Design review of a minibinder against a Paracoccaceae response regulatory domain

The target was a response regulatory domain-containing protein from Paracoccaceae, possibly a single domain of a longer chain. Its site comprised a helix bearing both acidic and nonpolar side chains, together with neighboring loops and a strand. All structures and binding outcomes here were predicted by computation, and none was measured.

Target sequence: MEDAGLGADIGTLIIVENFVEADDLRDAFERFHLGPVVHIRSVEHAQAILAETRHRPQLVVLGVTPDADTAQDLLMEQHLRGARILVLNGPPPEVEPLGIAHLSRPYAEDDLNRAIRQLMS

Starting binder, 89 residues: SKKLKKVLSFLERLMKVARKKIKALAEDEDGLSREEKKKEAEEILEAIEMTRKGIFKKFEFSDDDKEELYSFFDYWRGILMEEVKKVLQ

Computed backbone of the complex, before any changes:
Amino acid sequence: MEDAGLGADIGTLIIVENFVEADDLRDAFERFHLGPVVHIRSVEHAQAILAETRHRPQLVVLGVTPDADTAQDLLMEQHLRGARILVLNGPPPEVEPLGIAHLSRPYAEDDLNRAIRQLMS
Amino acid sequence: SKKLKKVLSFLERLMKVARKKIKALAEDEDGLSREEKKKEAEEILEAIEMTRKGIFKKFEFSDDDKEELYSFFDYWRGILMEEVKKVLQ
Repeated sequence: MEDAGLGADIGTLIIVENFVEADDLRDAFERFHLGPVVHIRSVEHAQAILAETRHRPQLVVLGVTPDADTAQDLLMEQHLRGARILVLNGPPPEVEPLGIAHLSRPYAEDDLNRAIRQLMS
Repeated sequence: SKKLKKVLSFLERLMKVARKKIKALAEDEDGLSREEKKKEAEEILEAIEMTRKGIFKKFEFSDDDKEELYSFFDYWRGILMEEVKKVLQ
């Protein structure tokens, strides 16, 4: 197996710093059968892994407050690859193109479930 | 309108990233075959088309705003196709 522990098959990629939040997100996406779930803590590490493996996750959760260029590049790159994207604390919700949803912190489980359903519709 | 401005801002960023990715394909000498480069460039163009369709499906625009969006997409399609030609040659 060529990839060091991230595997060649990622259903949902979660990019958040907080491990407790990452665990809650993982649980939710697994309940929706959107695994395998991979958690990475930074945009830079995620970019490196995606570039190295050329993996195409179906879903990306972007929950870091990144440098504008780096995070925007990752978001647009994954959108161009057809990924569905959930942005935590992202751009204003009145412009949400198909496949990109926004969820402000703090959020309840019902809010997260609603956002996931929106992404899948 | 306010909605049009936000959509165009999002789309301009998307188009600039798409152009950058297609240019990187053209400059790649050792990573991908010509067929793989063509496939990736075509996937980028298809993703943009799906985004265009989604925006028109999700939002209602005035006739004037629609014409501005049509012009925007025509302009960028030209730019991106020129970059795709470099990938293929």

In the starting model, the binder's first helix lay along the target's Met76 and Leu80, while its second reached the target's Arg54, Arg56 and His79. Each mutant was built on the current lead, initially this design, and compared with it. Throughout, replaced residues belong to the binder, and the partners they touch belong to the target.

The first mutant combined p.Lys2Asn, p.Ala18Phe and p.Lys58Met. Ala18, in the first helix, had packed against Leu80, while Lys2 and Lys58 had only grazed Glu94 and Leu98, respectively. Carrying these replacements, the binder was predicted to bind far worse than the current lead. No reliable pose emerged. A phenyl ring may have been too large for the space beside Leu80, although its effect was not isolated.

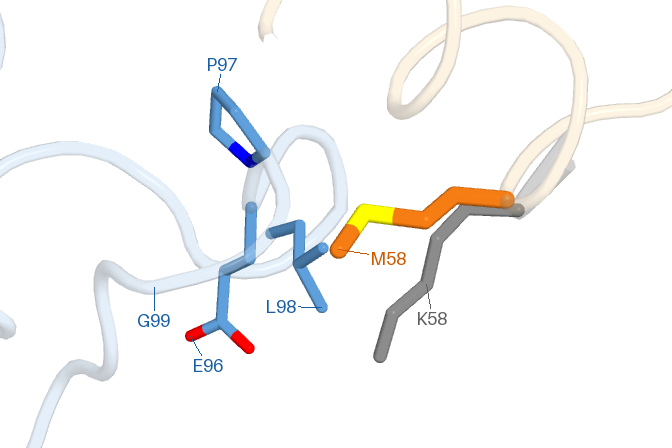
Replacement p.Lys58Met, laid onto the earlier pose near target Glu96, Pro97 and Leu98, with the old side chain gray, the new one orange and target residues blue. Here and below, any dashes link polar atoms that lie close in one sampled model; only those that persist from model to model count as bonds in the text.

Next came p.Phe10Trp, p.Lys21Arg and p.Glu40Ala. In the first helix, Phe10 had rested on Met76, Pro97 and Ile100, and Lys21 on Glu77; in the second, Glu40 had formed a salt bridge with Arg54. The predicted outcome for target engagement was a loss. Trp10 exchanged Ile100 for His79, Arg21 approached the like-charged Arg81, and Ala40 made no steady contact. Repulsion and the missing bridge were both plausible costs.

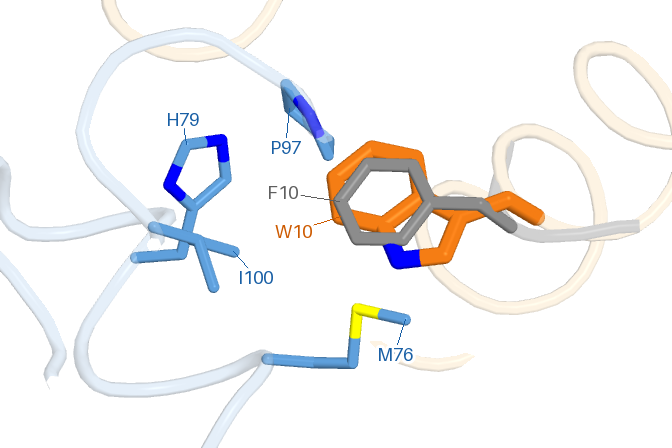
Replacement p.Phe10Trp beside target Met76, His79, Pro97 and Ile100.

Another mutant joined p.Arg13Thr, p.Lys21Arg and p.Ile48Leu. Arg13 had packed on Gln72 and Met76, Lys21 on Glu77, and the second helix's Ile48 on Leu80. This binder was predicted to underperform the current lead. Thr13 and Leu48 kept the same partners. Arg21 bridged to Glu77 but again sat near Arg81, which may have offset that gain.

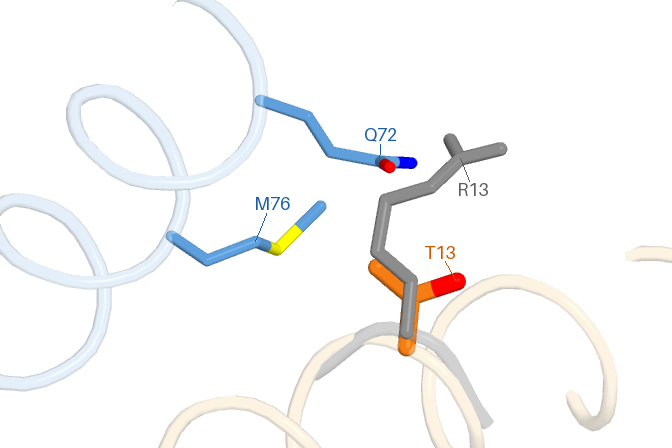
Replacement p.Arg13Thr beside target Gln72 and Met76.

Replacement p.Phe10Trp was then tried with p.Ser33Thr and p.Ala47Gly. Phe10 had touched Met76, Pro97 and Ile100, Ala47 had packed on Leu80, and Ser33, in a loop, had no steady partner. The predicted effect on binding was favorable, and this mutant became the current lead. Trp10 contacted Met76, His79 and Pro97, Thr33 stayed free, and Gly47 only brushed Leu80, which also lost its packing with binder Val17 and Ala18. The larger ring may have filled its site better, but it had also appeared in a losing mutant, so the accompanying replacements evidently mattered.

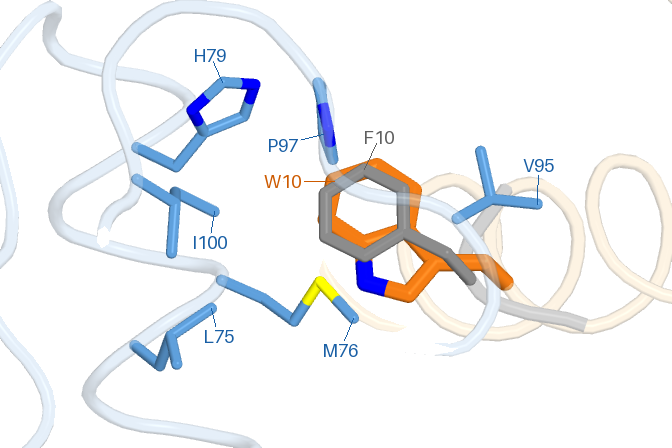
Replacement p.Phe10Trp among target Leu75, Met76, His79, Val95, Pro97 and Ile100.

The new lead received p.Lys3Val, p.Val17Leu and p.Lys57Val. Val17 had packed on Met76 and Glu77, while Lys3 had lightly touched Val95, and Lys57 Leu98. Modeling suggested that the binder lost much of its affinity. All three positions kept their partners, and binder Arg13 gained packing on Asp69, so the contacts did not explain the drop.

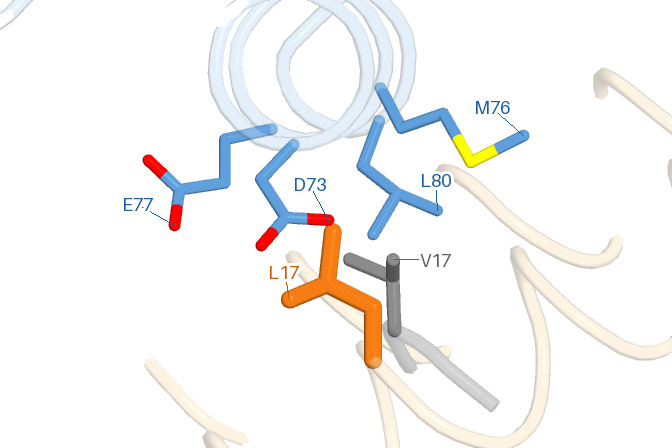
Replacement p.Val17Leu near target Asp73, Met76, Glu77 and Leu80.

The following mutant carried p.Leu14Met, p.Lys20Gly and p.Glu40Arg. Leu14, in the first helix, had packed on Met76 and Leu80, Lys20 had no steady contact in this lead, and Glu40 had bridged to Arg54. The binder was expected to bind worse than the current lead. Met14 kept both partners, but Arg40 lay against the like-charged Arg56, and binder Ile48 lost Leu80. Charge reversal was a likely cost, and Gly20 may have loosened the helix.

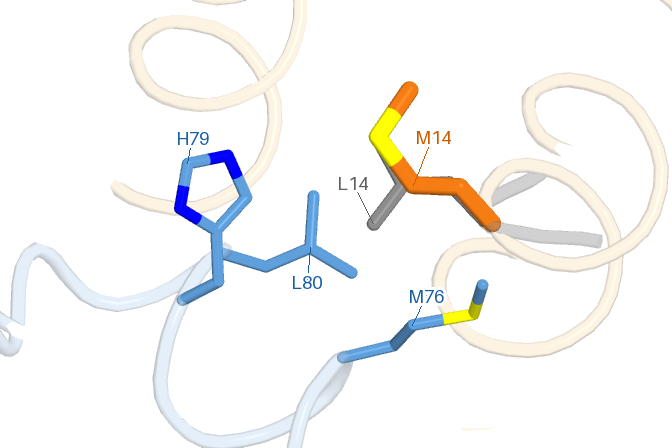
Replacement p.Leu14Met beside target Met76, His79 and Leu80.

Replacements p.Val17Arg, p.Leu32Glu and p.Gly54Ala came together. Val17 had lain on Met76 and Glu77, while Leu32 had skimmed Arg54, and Gly54 Leu98. The computed outcome for engagement was a loss. The binder adopted a different pose, with Arg17 bridging to Asp23, Asp24 and Asp27 and the other new residues making no steady contact. That acidic patch may have offered a competing, poorer docking site.

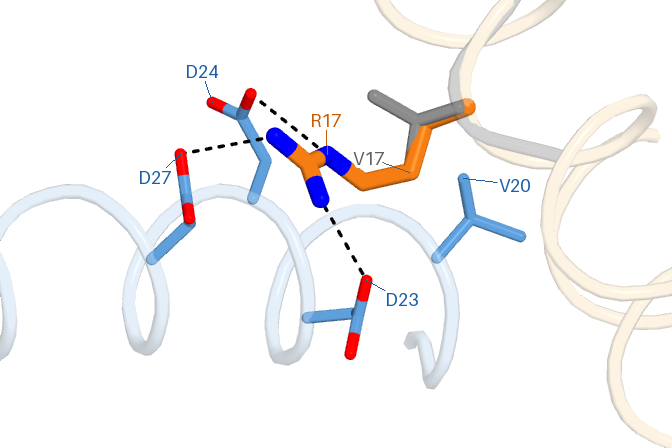
Replacement p.Val17Arg near target Val20, Asp23, Asp24 and Asp27, with the old binder laid onto the new pose.

Next were p.Lys6Leu, p.Ile48Tyr and p.Gly54Asn. Lys6 had grazed Glu94 and Val95, Ile48 had packed on Leu80, and Gly54 had brushed Leu98. This mutant fell short of the current lead in predicted binding. Leu6 and Asn54 packed more closely on those partners, but Tyr48 scarcely reached Leu80, and binder Thr51 lost its hydrogen bond to His79. The bulky tyrosine may have unseated the second helix.

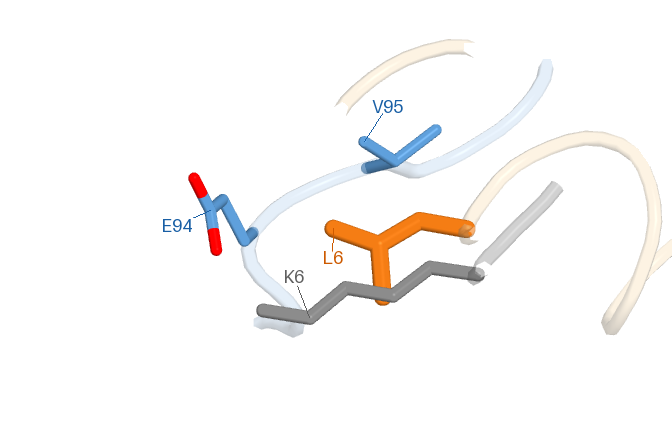
Replacement p.Lys6Leu beside target Glu94 and Val95.

A further mutant combined p.Lys20Arg, p.Lys21Met and p.Glu40Asp. Lys20 had lacked a steady partner, Lys21 had packed on Glu77, and Glu40 had bridged to Arg54. The modeled effect on binding was favorable, and all three were carried forward in the new lead. Arg20 formed a salt bridge with Asp73, Met21 packed on Glu77 and Arg81, and Asp40 bridged to Arg56. Better charge matching probably helped, including the removal of a positive charge near Arg81, though no replacement could be credited alone.

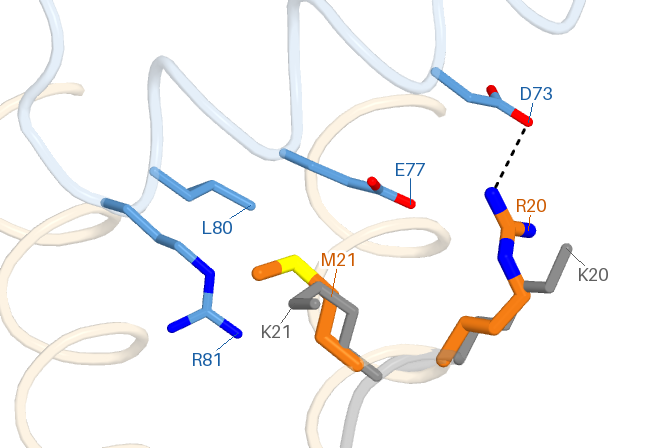
Replacements p.Lys21Met and p.Lys20Arg near target Asp73, Glu77, Leu80 and Arg81.

This lead then received p.Met21Glu, p.Asp40Glu and p.Ile44Leu. Met21 had packed on Glu77 and Arg81, Asp40 had bridged to Arg56, and Ile44 had just reached Leu80. Modeling suggested that the binder roughly retained its affinity, and the lead was unchanged. Both glutamates bridged to Arg81, and Leu44 packed on Leu80, but Glu21 sat near the like-charged Glu77. Gains and repulsion may have canceled.

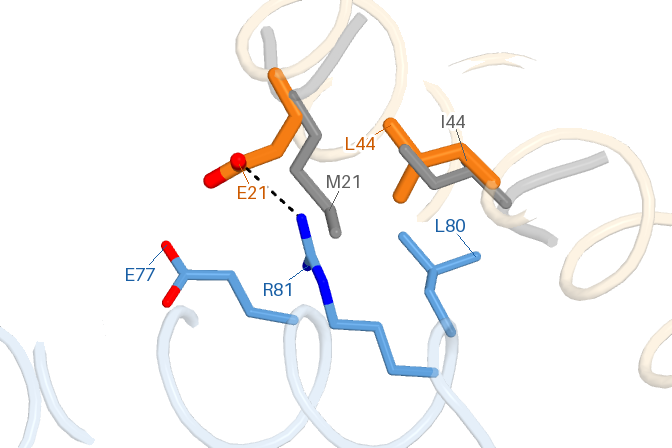
Replacements p.Met21Glu and p.Ile44Leu near target Glu77, Leu80 and Arg81.

The next set was p.Arg13Gln, p.Val17Glu and p.Ile48Pro. In this lead, Arg13 had bridged to Asp69 and Asp73, bonded to the Asp69 backbone, and packed on Gln72 and Met76. Val17 had touched Met76 and Glu77, and Ile48 Leu80. So altered, the binder was predicted to bind far worse, and it had no dependable pose. Glu17 would have faced an acidic surface, and proline probably disrupted the second helix.

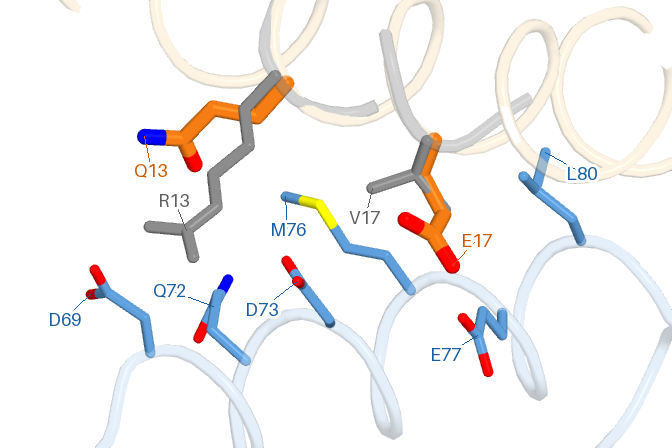
Replacements p.Arg13Gln and p.Val17Glu, laid onto the earlier pose near target Asp69, Asp73, Met76 and Glu77.

Another mutant carried p.Leu14Ala, p.Met21Asp and p.Gly47Trp. Leu14 had covered Met76 and Leu80, Met21 had lain on Glu77 and Arg81, and Gly47 had grazed Leu80. The predicted outcome for engagement was a large loss. The binder could not be placed with confidence. Alanine likely left a nonpolar gap, while tryptophan may have crowded Leu80.

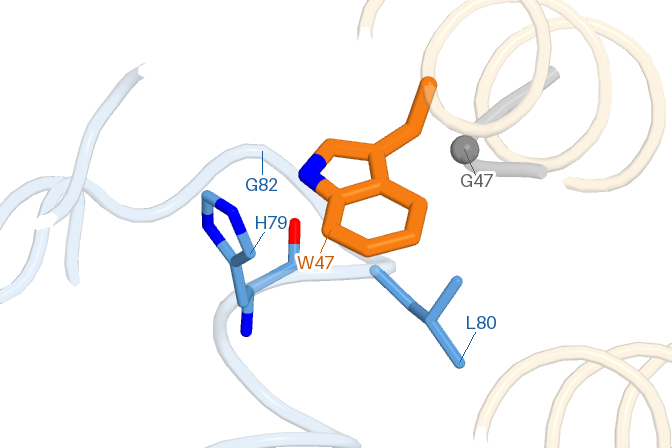
Replacement p.Gly47Trp near target His79, Leu80 and Gly82.

Replacements p.Arg20Phe, p.Asp40Trp and p.Glu43Arg followed. Arg20 had bridged to Asp73, and both Asp40 and Glu43 to Arg56. This binder was predicted to underperform the current lead. Phe20 found no steady partner, Trp40 packed on Arg56 and Arg81, and Arg43 packed on Arg81 and bonded to its backbone. These contacts apparently did not repay the lost salt bridges.

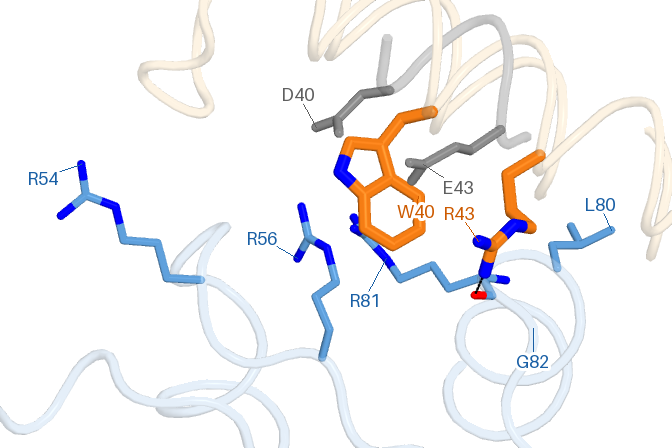
Replacements p.Glu43Arg and p.Asp40Trp near target Arg54, Arg56 and Arg81.

Then came p.Lys6Glu, p.Asp40Asn and p.Glu43Tyr. Lys6 had bridged to Glu94 and packed on Val95, while Asp40 and Glu43 had paired with Arg56. The computed effect on binding was strongly detrimental. Glu6 now sat by the like-charged Glu94, Asn40 hydrogen-bonded to Arg81, and Tyr43 packed on Arg56. Losing charge complementarity at both ends of the site was the likely cause.

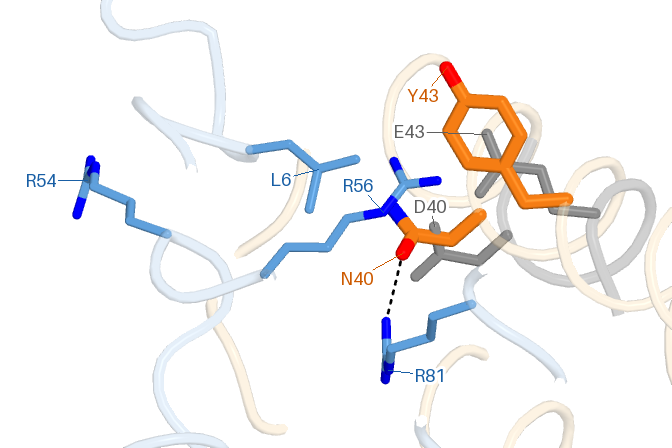
Replacements p.Glu43Tyr and p.Asp40Asn near target Arg54, Arg56 and Arg81.

The following mutant joined p.Val17Arg, p.Arg20Ala and p.Gly47Ile. Val17 had packed on Met76 and Glu77, Arg20 had bridged to Asp73, and Gly47 had skimmed Leu80. Modeling suggested that the binder lost affinity. Arg17 bridged to Asp73 and Glu77, Ala20 had no steady contact, and Ile47 packed on His79, Leu80 and Arg81. The added contacts did not account for the result, though bulk at position 47 may have shifted the binder, whose Phe59 lost Glu94.

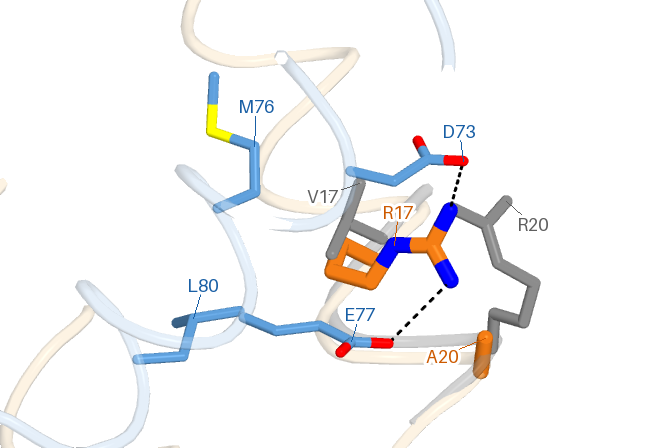
Replacements p.Val17Arg and p.Arg20Ala near target Asp73, Met76, Glu77 and Leu80.

Next were p.Lys6Phe, p.Leu14Asn and p.Lys58His. Lys6 had engaged Glu94 and Val95, Leu14 had packed on Met76 and Leu80, and Lys58 had packed on Glu96 and bonded to its backbone. With these replacements, the binder was expected to bind far worse than the current lead. Phe6 kept only Val95, Asn14 kept only Leu80, and His58 moved to Leu98; binder Thr51 also lost its bond to His79. A small polar residue probably suited the nonpolar center poorly, compounding the lost polar bonds.

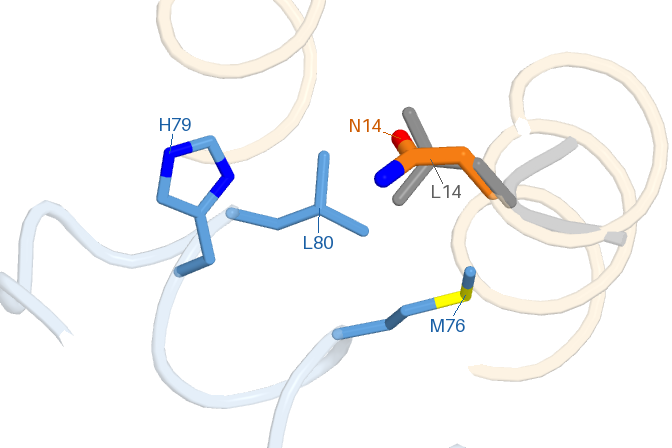
Replacement p.Leu14Asn beside target Met76, His79 and Leu80.

A further mutant combined p.Leu14Tyr, p.Val17Leu and p.Glu43Gln. Leu14 had touched Met76 and Leu80, Val17 Met76 and Glu77, and Glu43 had bridged to Arg56. The predicted outcome for engagement was essentially no change, and the lead stood. Tyr14 kept its packing and hydrogen-bonded to His79, Leu17 added Leu80, and Gln43 moved to Arg81 and Gly82. These gains may have balanced the loss of the binder's Glu43 and Arg20 bridges, Ile48 packing and Thr51 bond. Leu17, seen earlier in a large loss, was tolerated here.

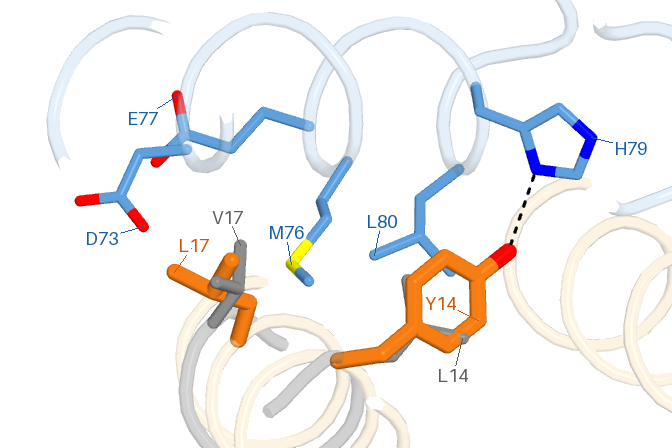
Replacements p.Val17Leu and p.Leu14Tyr near target Met76, Glu77, His79 and Leu80.

Replacements p.Val7Ala, p.Arg13Thr and p.Phe59Tyr were tried together. Val7 had grazed Val95, Arg13 had engaged Asp69, Gln72, Asp73 and Met76, and the loop residue Phe59 had packed on Glu94 and Val95. This mutant about matched the current lead in predicted binding and was not adopted. Ala7 packed on Val95, Thr13 kept Gln72 and Met76, and Tyr59 bonded to the Glu96 backbone. The Arg13 bridges thus seemed dispensable, or were compensated.

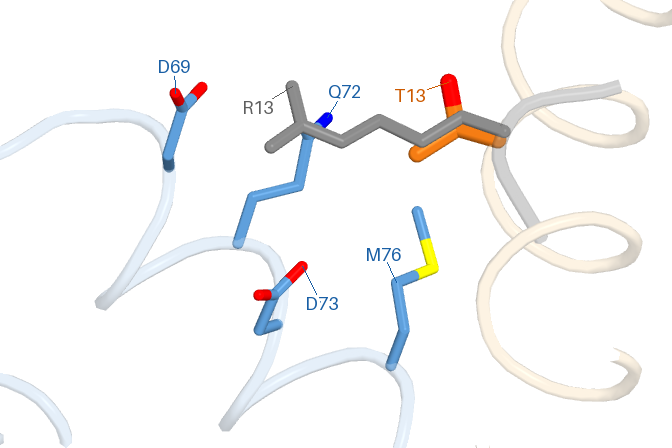
Replacement p.Arg13Thr near target Asp69, Gln72, Asp73 and Met76.

Another mutant carried p.Leu14Arg, p.Met21Gln and p.Gly47Lys. Leu14 had packed on Met76 and Leu80, Met21 on Glu77 and Arg81, and Gly47 had brushed Leu80. The modeled effect on binding was severely detrimental. No credible pose was found, probably because long, charged side chains were pressed against the nonpolar patch around Leu80.

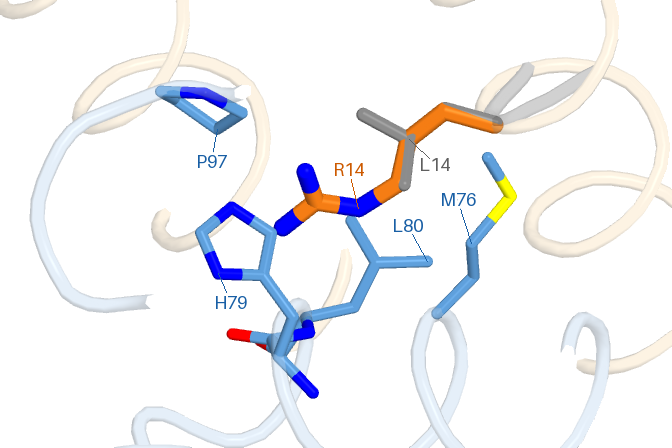
Replacement p.Leu14Arg, laid onto the earlier pose near target Met76, His79, Leu80 and Pro97.

The best design overall carried p.Phe10Trp, p.Lys20Arg, p.Lys21Met, p.Ser33Thr, p.Glu40Asp and p.Ala47Gly. It was predicted to bind far better than the starting design, with a confidently modeled interface.

Final binder: SKKLKKVLSWLERLMKVARRMIKALAEDEDGLTREEKKKDAEEILEGIEMTRKGIFKKFEFSDDDKEELYSFFDYWRGILMEEVKKVLQ

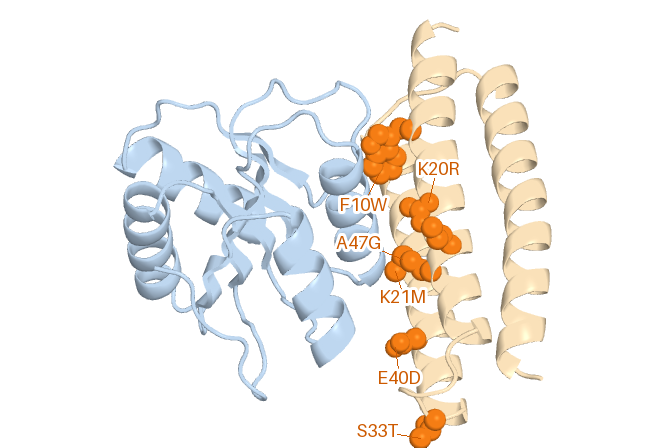
The final complex, with the target pale blue, the binder pale orange and side chains that differ from the start as orange spheres.

The predictions favored a nonpolar center ringed by matched charges, although every replacement was tested in company. Binder Trp10, Leu14, Val17 and Ile48 together covered target Met76, Leu80 and Pro97. Position 14 suited a large, mostly nonpolar side chain, with tyrosine tolerated, whereas alanine, asparagine and arginine each accompanied large losses. Position 47 fared best small, position 48 as isoleucine, and position 21 as methionine, uncharged between target Glu77 and Arg81.

At the rim, the models favored positive binder residues at position 6, facing Glu94, and at positions 13 and 20, facing Asp69 and Asp73. They favored acids at 40 and 43, facing the target's arginines. The acid at 40 was the most consistent preference, while bridges from 13, 20 and 43 could be traded for other contacts. Binder Thr51 hydrogen-bonded to His79, and Lys58 and Phe59 held the target loop spanning Glu94 to Glu96. The predictions argued against charge at 14 or 17, bulk at 47, proline in the second helix, and stripping several salt bridges at once without compensating contacts.